# Nanobody changes at a strand-and-loop site on a cupin domain

A surface that mixes hydrophobic side chains with charges and exposed backbone sets a binder two tasks: covering the greasy parts, and replacing the hydrogen bonds that polar groups lose when water leaves. The site on this target, a cupin type-2 domain-containing protein from unclassified Candidatus Tectomicrobia, posed both across its short strands and loops.

Target sequence: MSGEGRPEGGRALAVNLGEMVRFVPGGISSRTVFKDERGQAILFCLAPGEDLLEHTAAHPAAVHILEGSGTFEMEGEVHPAAPGALFHLPARLPHAVRAEPGGKGLVFLLTMFFLPK

Starting nanobody: QVQLQESGGGLVQAGGSLRLSCAASGSIGEIIIAGWYRQAPGKEREFVATIDEDGYTTYADSVKGRFTISRDNAKNTVYLQMNSLKPEDTAVYYCAVLVLDDSGDEDFRQYWGQGTQVTVSS

This is the structural model for those sequences.
């Protein structure tokens, strides 16, 4: 149905993100949900106790927590990462994400907004 | 798969300098983020420095002005120059990278080095 071969402007898409969830034991998995010249959405799945290390990114992003539990660190504060949580990240803001050890992992959708060059 | 090999750790007196290297090898995709992190005994691992694919760098407040991260894309190597070392910098230093793994599904993978000990004596 959907998928690849849509280089410009993107296309309409309907997916169930829960059906796309895949954990790699002891690791991190991601899958691009959509991408075009204006932005992209990536589904991240962190196994329990795994973290996406503190870093910055060139583009602003929104992080929507979909499943599981963990923590989201930014601006020197630790926030709970639980279903329904939304985090907005301006470009180059340091942040870190960690799935709760011993839990079910952490699933979030990262939507990046590409800045014009 | 990506393998990270760290070098350059050791014992140094306060005020001294060390340069850590982290060479990436194997089935290398695109390194999106590379960074250095450290863990002292009895403490949680903490962020030290990162460098992204555009060369933008970020540092922990405790190391700003003393440490410099850089990368050599031709060698797939990340460096941490550590100057004006203090006993508080004593820790195991870890290199980590976030890569785009092009092995079927587009997949971001995070890899860690084994760690290298830095000990700063007073």
């Amino acid at each position: 149905m959907s998928g690849e071969g849509r280089p410009e402007g993107g296309r309409a898409l309907a997916v169930n993100l829960g059906e796309m969830v895949r954990f790699v034991p002891g690791g991190i998995s991601s899958r691009t949900v959509f991408k075009d010249e204006r932005g992209q959405a990536i589904l991240f799945c962190l196994a329990p106790g795994e973290d996406l290390l503190e870093h910055t990114a060139a583009h602003p992003a929104a992080v929507h927590i979909l499943e599981g539990s963990g923590t989201f660190e930014m601006e020197g504060e630790v926030h709970p990462a639980a279903p329904g949580a939304l985090f907005h990240l301006p470009a180059r803001l340091p942040h870190a994400v960690r799935a709760e050890p011993g839990g079910k992992g952490l699933v979030f959708l990262l939507t990046m907004f590409f800045l014009p060059k | 798969q990506v393998q990270l090999q760290e070098s350059g750790g050791g014992l140094v007196q306060a005020g001294g300098s060390l340069r850590l290297s982290c060479a990436a090898s194997g089935s290398i995709g695109e390194i999106i983020i590379a960074g250095w992190y450290r863990q002292a005994p009895g403490k949680e691992r903490e962020f030290v420095a990162t460098i992204d694919e555009d060369g933008y760098t970020t540092y922990a407040d405790s190391v700003k002005g003393r440490f410099t991260i850089s990368r050599d894309n031709a060698k797939n190597t990340v460096y941490l120059q550590m100057n004006s070392l203090k006993p508080e910098d004593t820790a195991v230093y870890y290199c980590a990278v976030l890569v785009l793994d092009d092995s079927g599904d587009e997949d971001f993978r995070q890899y860690w080095g084994q760690g290298t000990q830095v000990t700063v004596s007073s």

All structures and outcomes here were computer predictions of binding, and none was measured. Each round changed the running best and was compared with it. Residues are numbered sequentially along each chain, without an antibody scheme, and belong to the nanobody unless marked as the target's.

## CDR2 and the neighboring target loop

Round 1 made T58→H in CDR2, and the design ranked better. The starting nanobody had no reliable placement, whereas H58 now hydrogen-bonded to target E54 and lay against target T56 and P94. An imidazole offers both a polar nitrogen and a flat face, which probably suited this mixed patch. This became the running best.

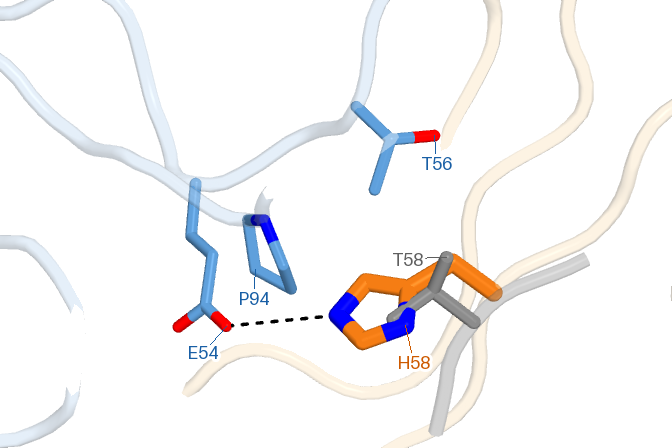
T58→H beside target E54, T56 and P94, with the old side chain gray, the new one orange and the target's residues blue. In every panel, a dashed line is a polar contact in that particular model; the description keeps to bonds found in a majority of the models.

In round 2, H58→D + D102→V ranked worse. The nanobody could no longer be placed with confidence. Aspartate would remove the ring and set a negative charge beside target E54, a plausible cause, since D102 in CDR3 had held no steady contact. The two changes were not tested separately, however.

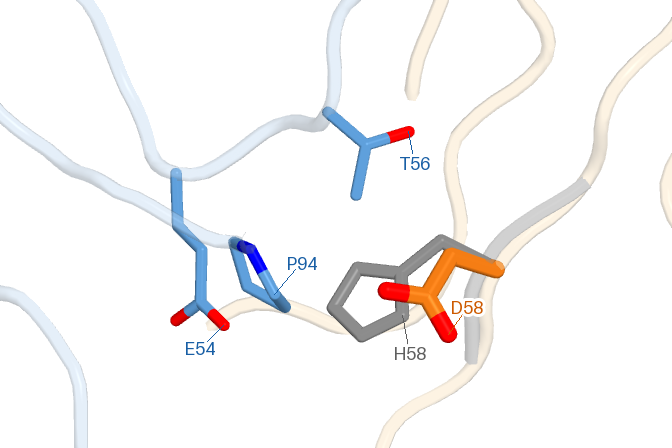
H58→D near target E54, T56 and P94, with the variant laid onto the earlier design's pose.

## Side chains along CDR3 and CDR2

E106→D, in round 3, left the ranking about the same. The CDR3 glutamate had rested on target S29, while the shorter aspartate lay against target T32 and formed a backbone hydrogen bond with it. R109 also came close to the like charge of target R22, perhaps offsetting any gain. The change was not kept.

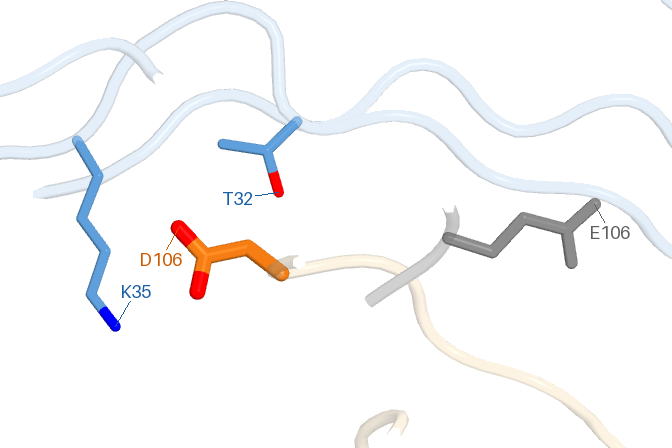
E106→D near target T32 and K35, with the old binder laid onto the new pose.

Round 4 tried L98→I in CDR3, which ranked about level with the running best. Leucine had only grazed target L52, and isoleucine leaned on target H55 instead. Moving the branch point apparently traded one modest contact for another, and leucine stayed.

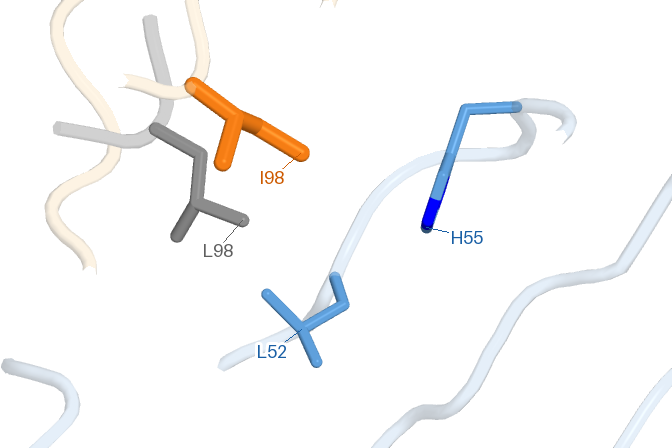
L98→I with target L52 and H55.

With Y56→T in round 5, the design ranked worse. The CDR2 tyrosine had packed against target T56 and R92, and without it no dependable pose emerged. A broad aromatic ring makes a good surface for an arginine to lie along, and threonine was probably too short to replace it.

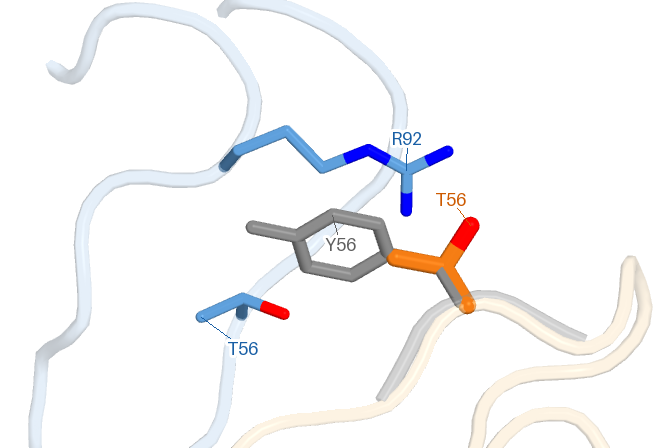
Y56→T near target T56 and R92, with the variant laid onto the earlier design's pose.

Round 6, D107→N, made little difference to the ranking. The CDR3 aspartate had hydrogen-bonded to both the backbone and side chain of target T32, whereas the neutral amide sat against target S30. A96 and Q110 gained contact with target L53 as T50 lost target H55. These exchanges seemed to cancel, and the change was dropped.

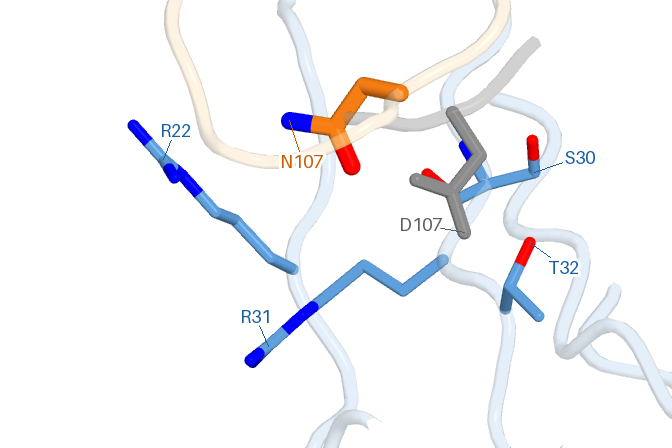
D107→N with target R22, S30, R31 and T32.

Round 7 introduced F108→R in CDR3 and ranked better. Arginine preserved phenylalanine's packing against target I42 and F44 and its backbone hydrogen bond to target S30. It added packing and a main-chain pairing with that serine, plus a hydrogen bond to target T32. Its long stem could evidently cover hydrophobic surface while supplying a polar tip. Elsewhere, T50 exchanged target H55 for a hydrogen bond to the backbone of target E54, and I33 reached target L53. R108 was carried forward.

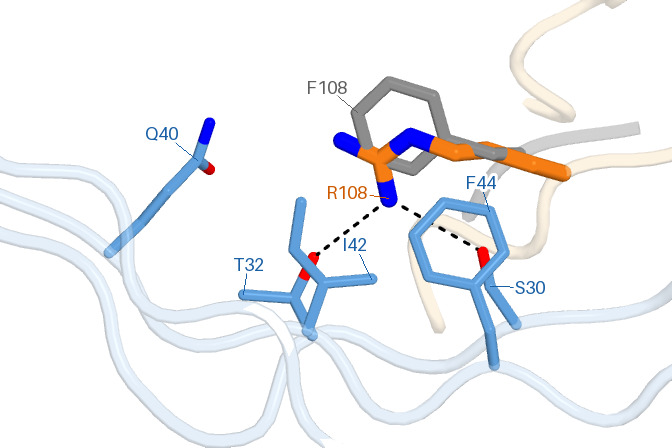
F108→R among target S30, T32, Q40, I42 and F44.

The CDR2 pair T50→L + Y56→A ranked worse in round 8. Leucine, lacking a hydroxyl, replaced the hydrogen bond to the backbone of target E54 with packing against target H55. Alanine gave up target T56 and R92, and H58 lost its hold on target E54. Removing the tyrosine had already hurt in round 5, but either change could have contributed here.

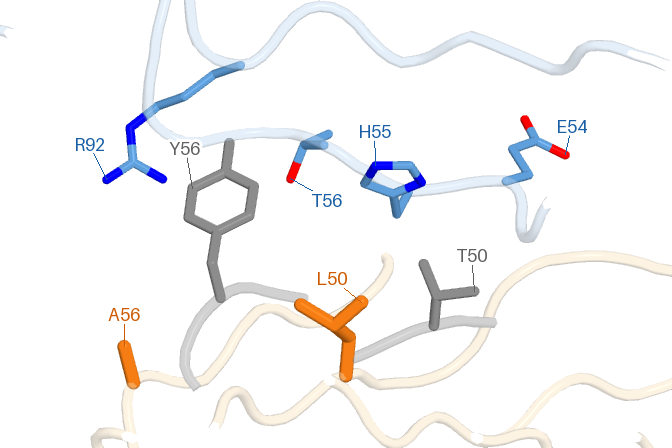
T50→L + Y56→A with target E54, H55, T56 and R92.

## CDR3 along the target strand

In round 9 the change was R108→T, and the design ranked worse. Arginine had spanned target S30, T32, I42 and F44, while the threonine variant had no convincing placement. A short, branched side chain presumably could not cover the surface that both phenylalanine and arginine had reached.

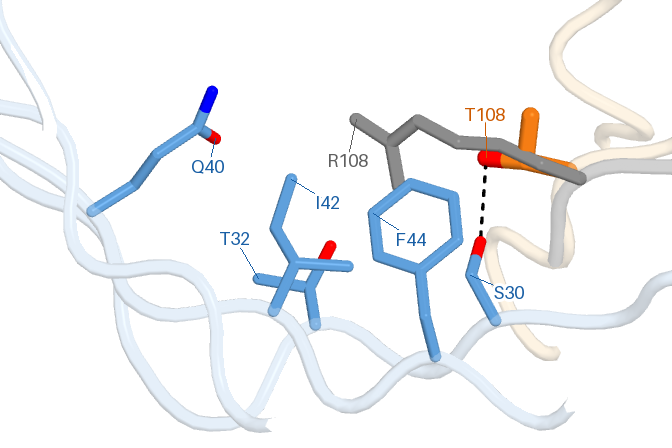
R108→T among target S30, T32, Q40, I42 and F44.

Round 10 repeated E106→D, now alongside R108, and it ranked better. Glutamate had brushed target S30, T32 and K35, and aspartate made equally faint contact with target S30 and R31. R109 again approached the positive charge of target R22, so the contacts did not explain the gain. D106 joined the running best, and the contrast with round 3 showed that a change's effect could depend on its neighbors.

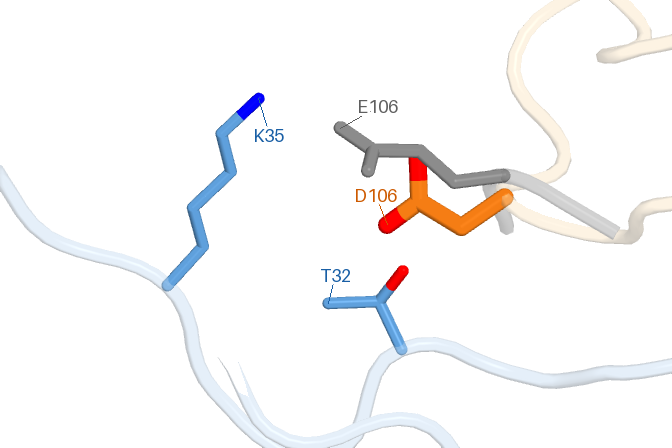
E106→D near target T32 and K35.

D107→E ranked about the same in round 11. Aspartate had lain against target R31, and the longer glutamate formed a salt bridge with target R22. Charges must shed water to pair, which may be why the bridge brought no clear benefit. D107 was retained.

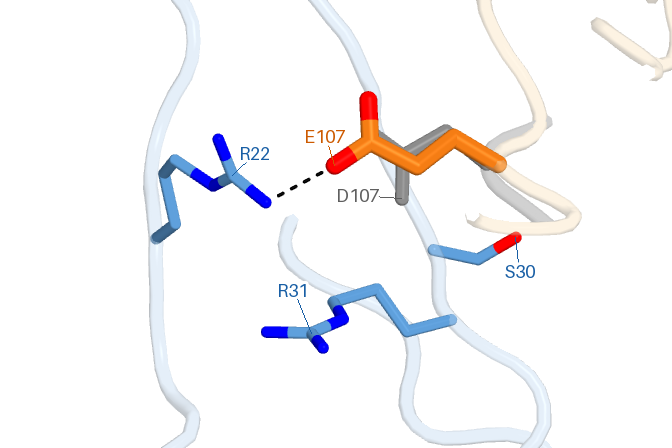
D107→E with target R22, S30 and R31.

Round 12 combined D107→E + R108→W, which ranked worse. This time glutamate only skimmed target S30 and R31. Tryptophan still covered target I42 and F44, but lost the main-chain pairing with target S30 and the hydrogen bond to target T32. T50 also lost its bond to target E54. Since D107→E alone had been neutral, the bulky indole was the likelier cause, alone or in combination.

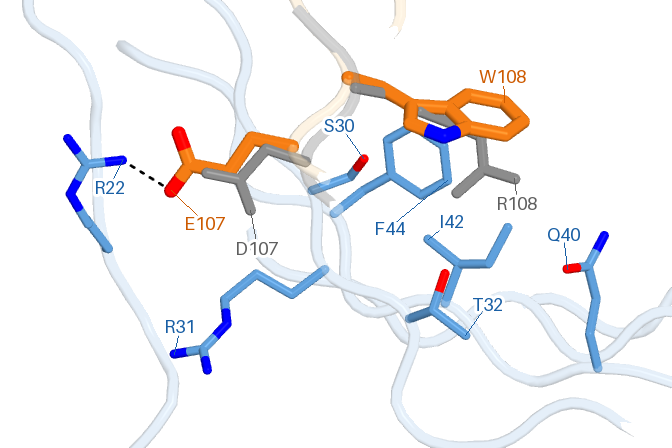
D107→E + R108→W with target R22, S30, R31, T32, I42 and F44.

## The CDR loops in and around the contact surface

After I32→S + G55→D in round 13, the design ranked better. Neither position, in CDR1 and CDR2 respectively, touched the target steadily before or after, yet the pose shifted. I33 moved from target L53 to target A57, framework R45 traded a salt bridge with target D51 for packing against target L53, and T50 returned from target E54 to target H55. The effect was probably indirect, perhaps through loop shape, and could not be assigned to either change. Both were carried forward.

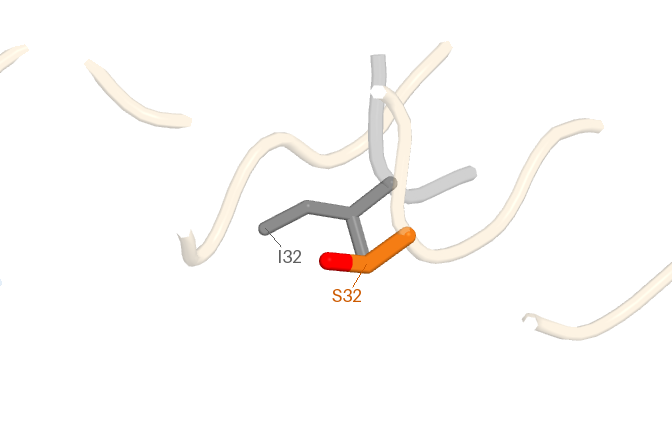
I32→S, with no target residue close enough to be drawn.

Round 14 made G104→D + D107→E in CDR3 and ranked far worse. In the running best, D107 formed a salt bridge with target R22 and a main-chain hydrogen bond with target S30. Glutamate kept neither, merely grazing target V24, S29 and S30, while position 104 had no steady contact in either form. A new salt bridge from D106 to target R31 did not compensate. This round alone could not divide the loss between the changes.

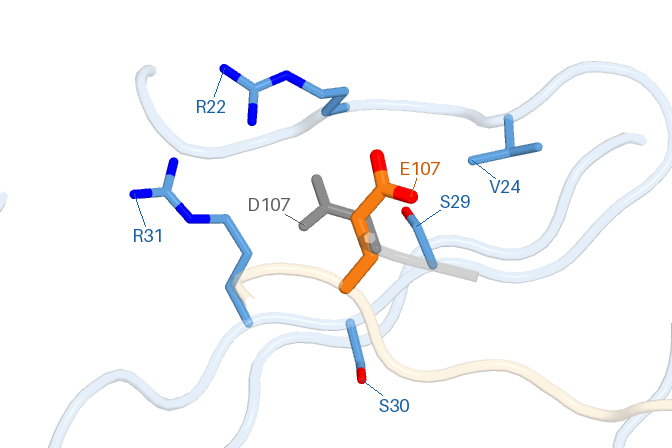
D107→E with target R22, V24, S29, S30 and R31.

By itself, G104→D also ranked far worse in round 15. The residue still had no steady partner, but hydrogen bonds vanished between D102 and target T32, R108 and the backbone of target P25, and the main chains of R109 and target I28. Glycine permits backbone angles that other residues resist, so it may have let CDR3 turn into position.

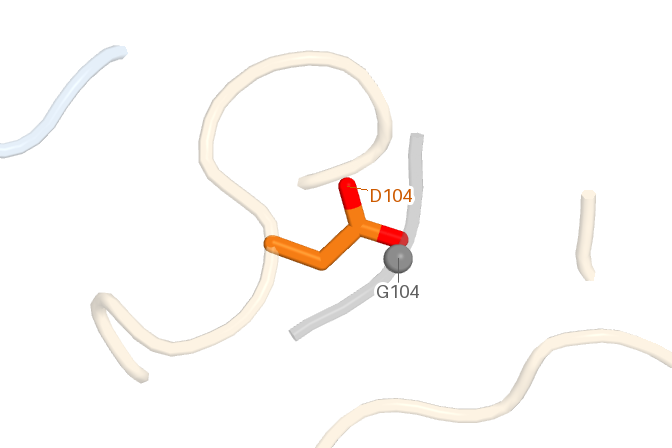
G104→D, with no target residue near enough to be shown.

Round 16 tested L100→S in CDR3, and it ranked worse. Leucine had packed against target F44, whereas the small, polar serine held no lasting contact. The pose shifted, with I33, R45 and T50 resuming their contacts from before round 13 and L98 leaving target L52. The hydrophobic contact had probably helped to hold the newer pose.

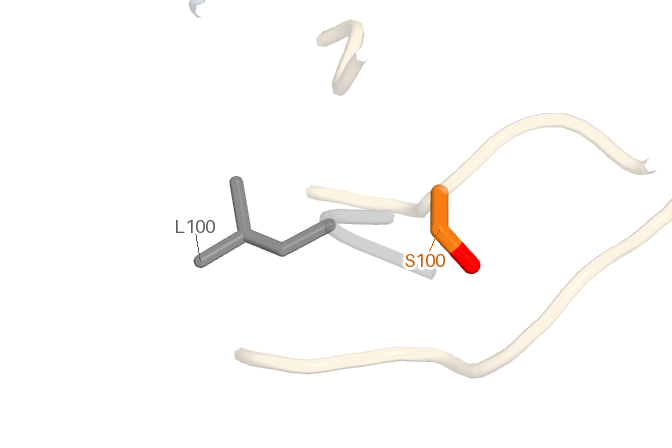
L100→S, with the old binder laid onto the new pose and no target residue close enough to be drawn.

G29→S + G104→D, in round 17, ranked far worse. Neither the CDR1 position nor the CDR3 one engaged the target steadily, before or after. R45 lost target L53, while Q110 gained target L52. G104→D had produced a large drop alone, so little could be concluded about G29→S.

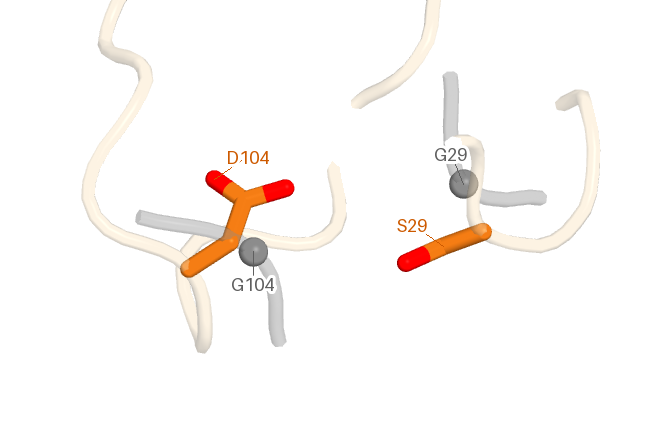
G29→S + G104→D, with no target residue within drawing range.

For round 18, E30→S in CDR1 ranked worse. Neither side chain had a steady partner on the target, and the contacts offered no explanation.

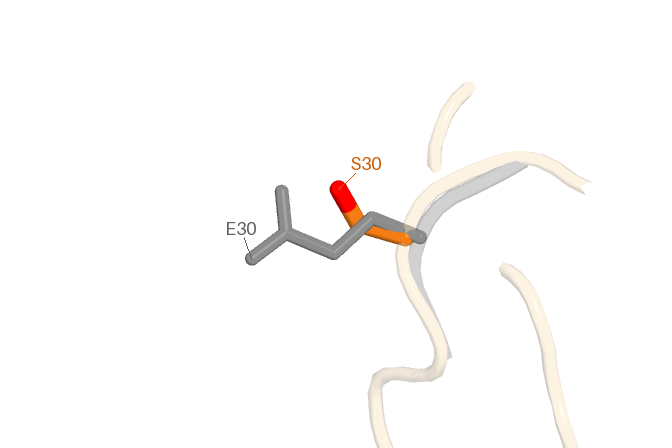
E30→S, with no target residue near enough to be shown.

Round 19 paired T57→A + G104→D, and the design ranked worse. Both positions lacked steady contacts before and after. The loss agreed in direction with the other G104→D variants, though the contacts did not reveal why it was milder alongside this CDR2 change.

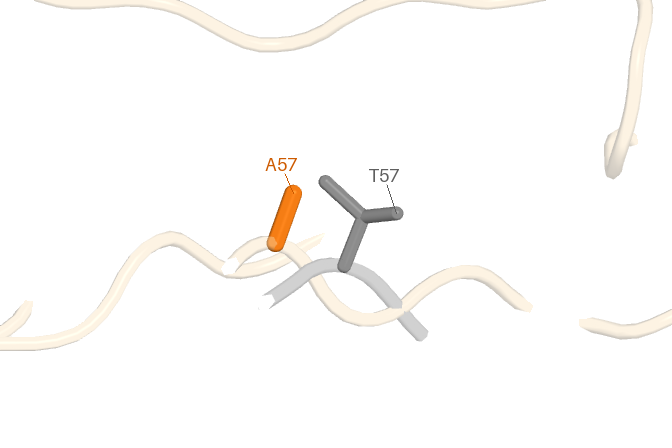
T57→A, with no target residue close enough to be drawn.

## The whole interface

The overall best was the design from round 13, carrying I32→S + G55→D + T58→H + E106→D + F108→R. It ranked far better than the start, and its predicted interface was moderately confident.

Final nanobody: QVQLQESGGGLVQAGGSLRLSCAASGSIGEISIAGWYRQAPGKEREFVATIDEDDYTHYADSVKGRFTISRDNAKNTVYLQMNSLKPEDTAVYYCAVLVLDDSGDDDRRQYWGQGTQVTVSS

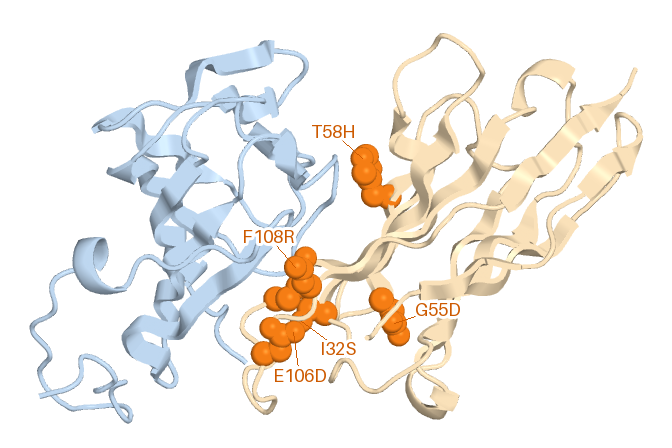
The final complex, with the target pale blue, the binder pale orange and the side chains that differ from the start as orange spheres.

On the target's loop side, the predictions favored rings in CDR2: histidine at 58 to bond with target E54 while covering target T56 and P94, and tyrosine at 56 against target T56 and R92. Around them, I33 and T50 met target H55, residues 52 to 54 lay against target A58, and framework Y37, R45 and W112 gathered on target L53.

Along the target's strand, they favored a CDR3 that paired main chains, D107 with target S30 and R109 with target I28. D107 also bridged to target R22, and a hydrophobic leucine at 100 covered target F44. Arginine was the preferred residue tried at 108, although in the final pose it lay against target V24 and bonded to the backbone of target P25. With that arginine present, aspartate was favored over glutamate at 106.

The predictions argued against small side chains at 56, serine at 100, threonine at 108 and, less certainly, tryptophan at 108 or aspartate at 58. Among positions without steady contacts, they favored keeping E30 and the S32 and D55 pair, and above all keeping glycine rather than aspartate at 104.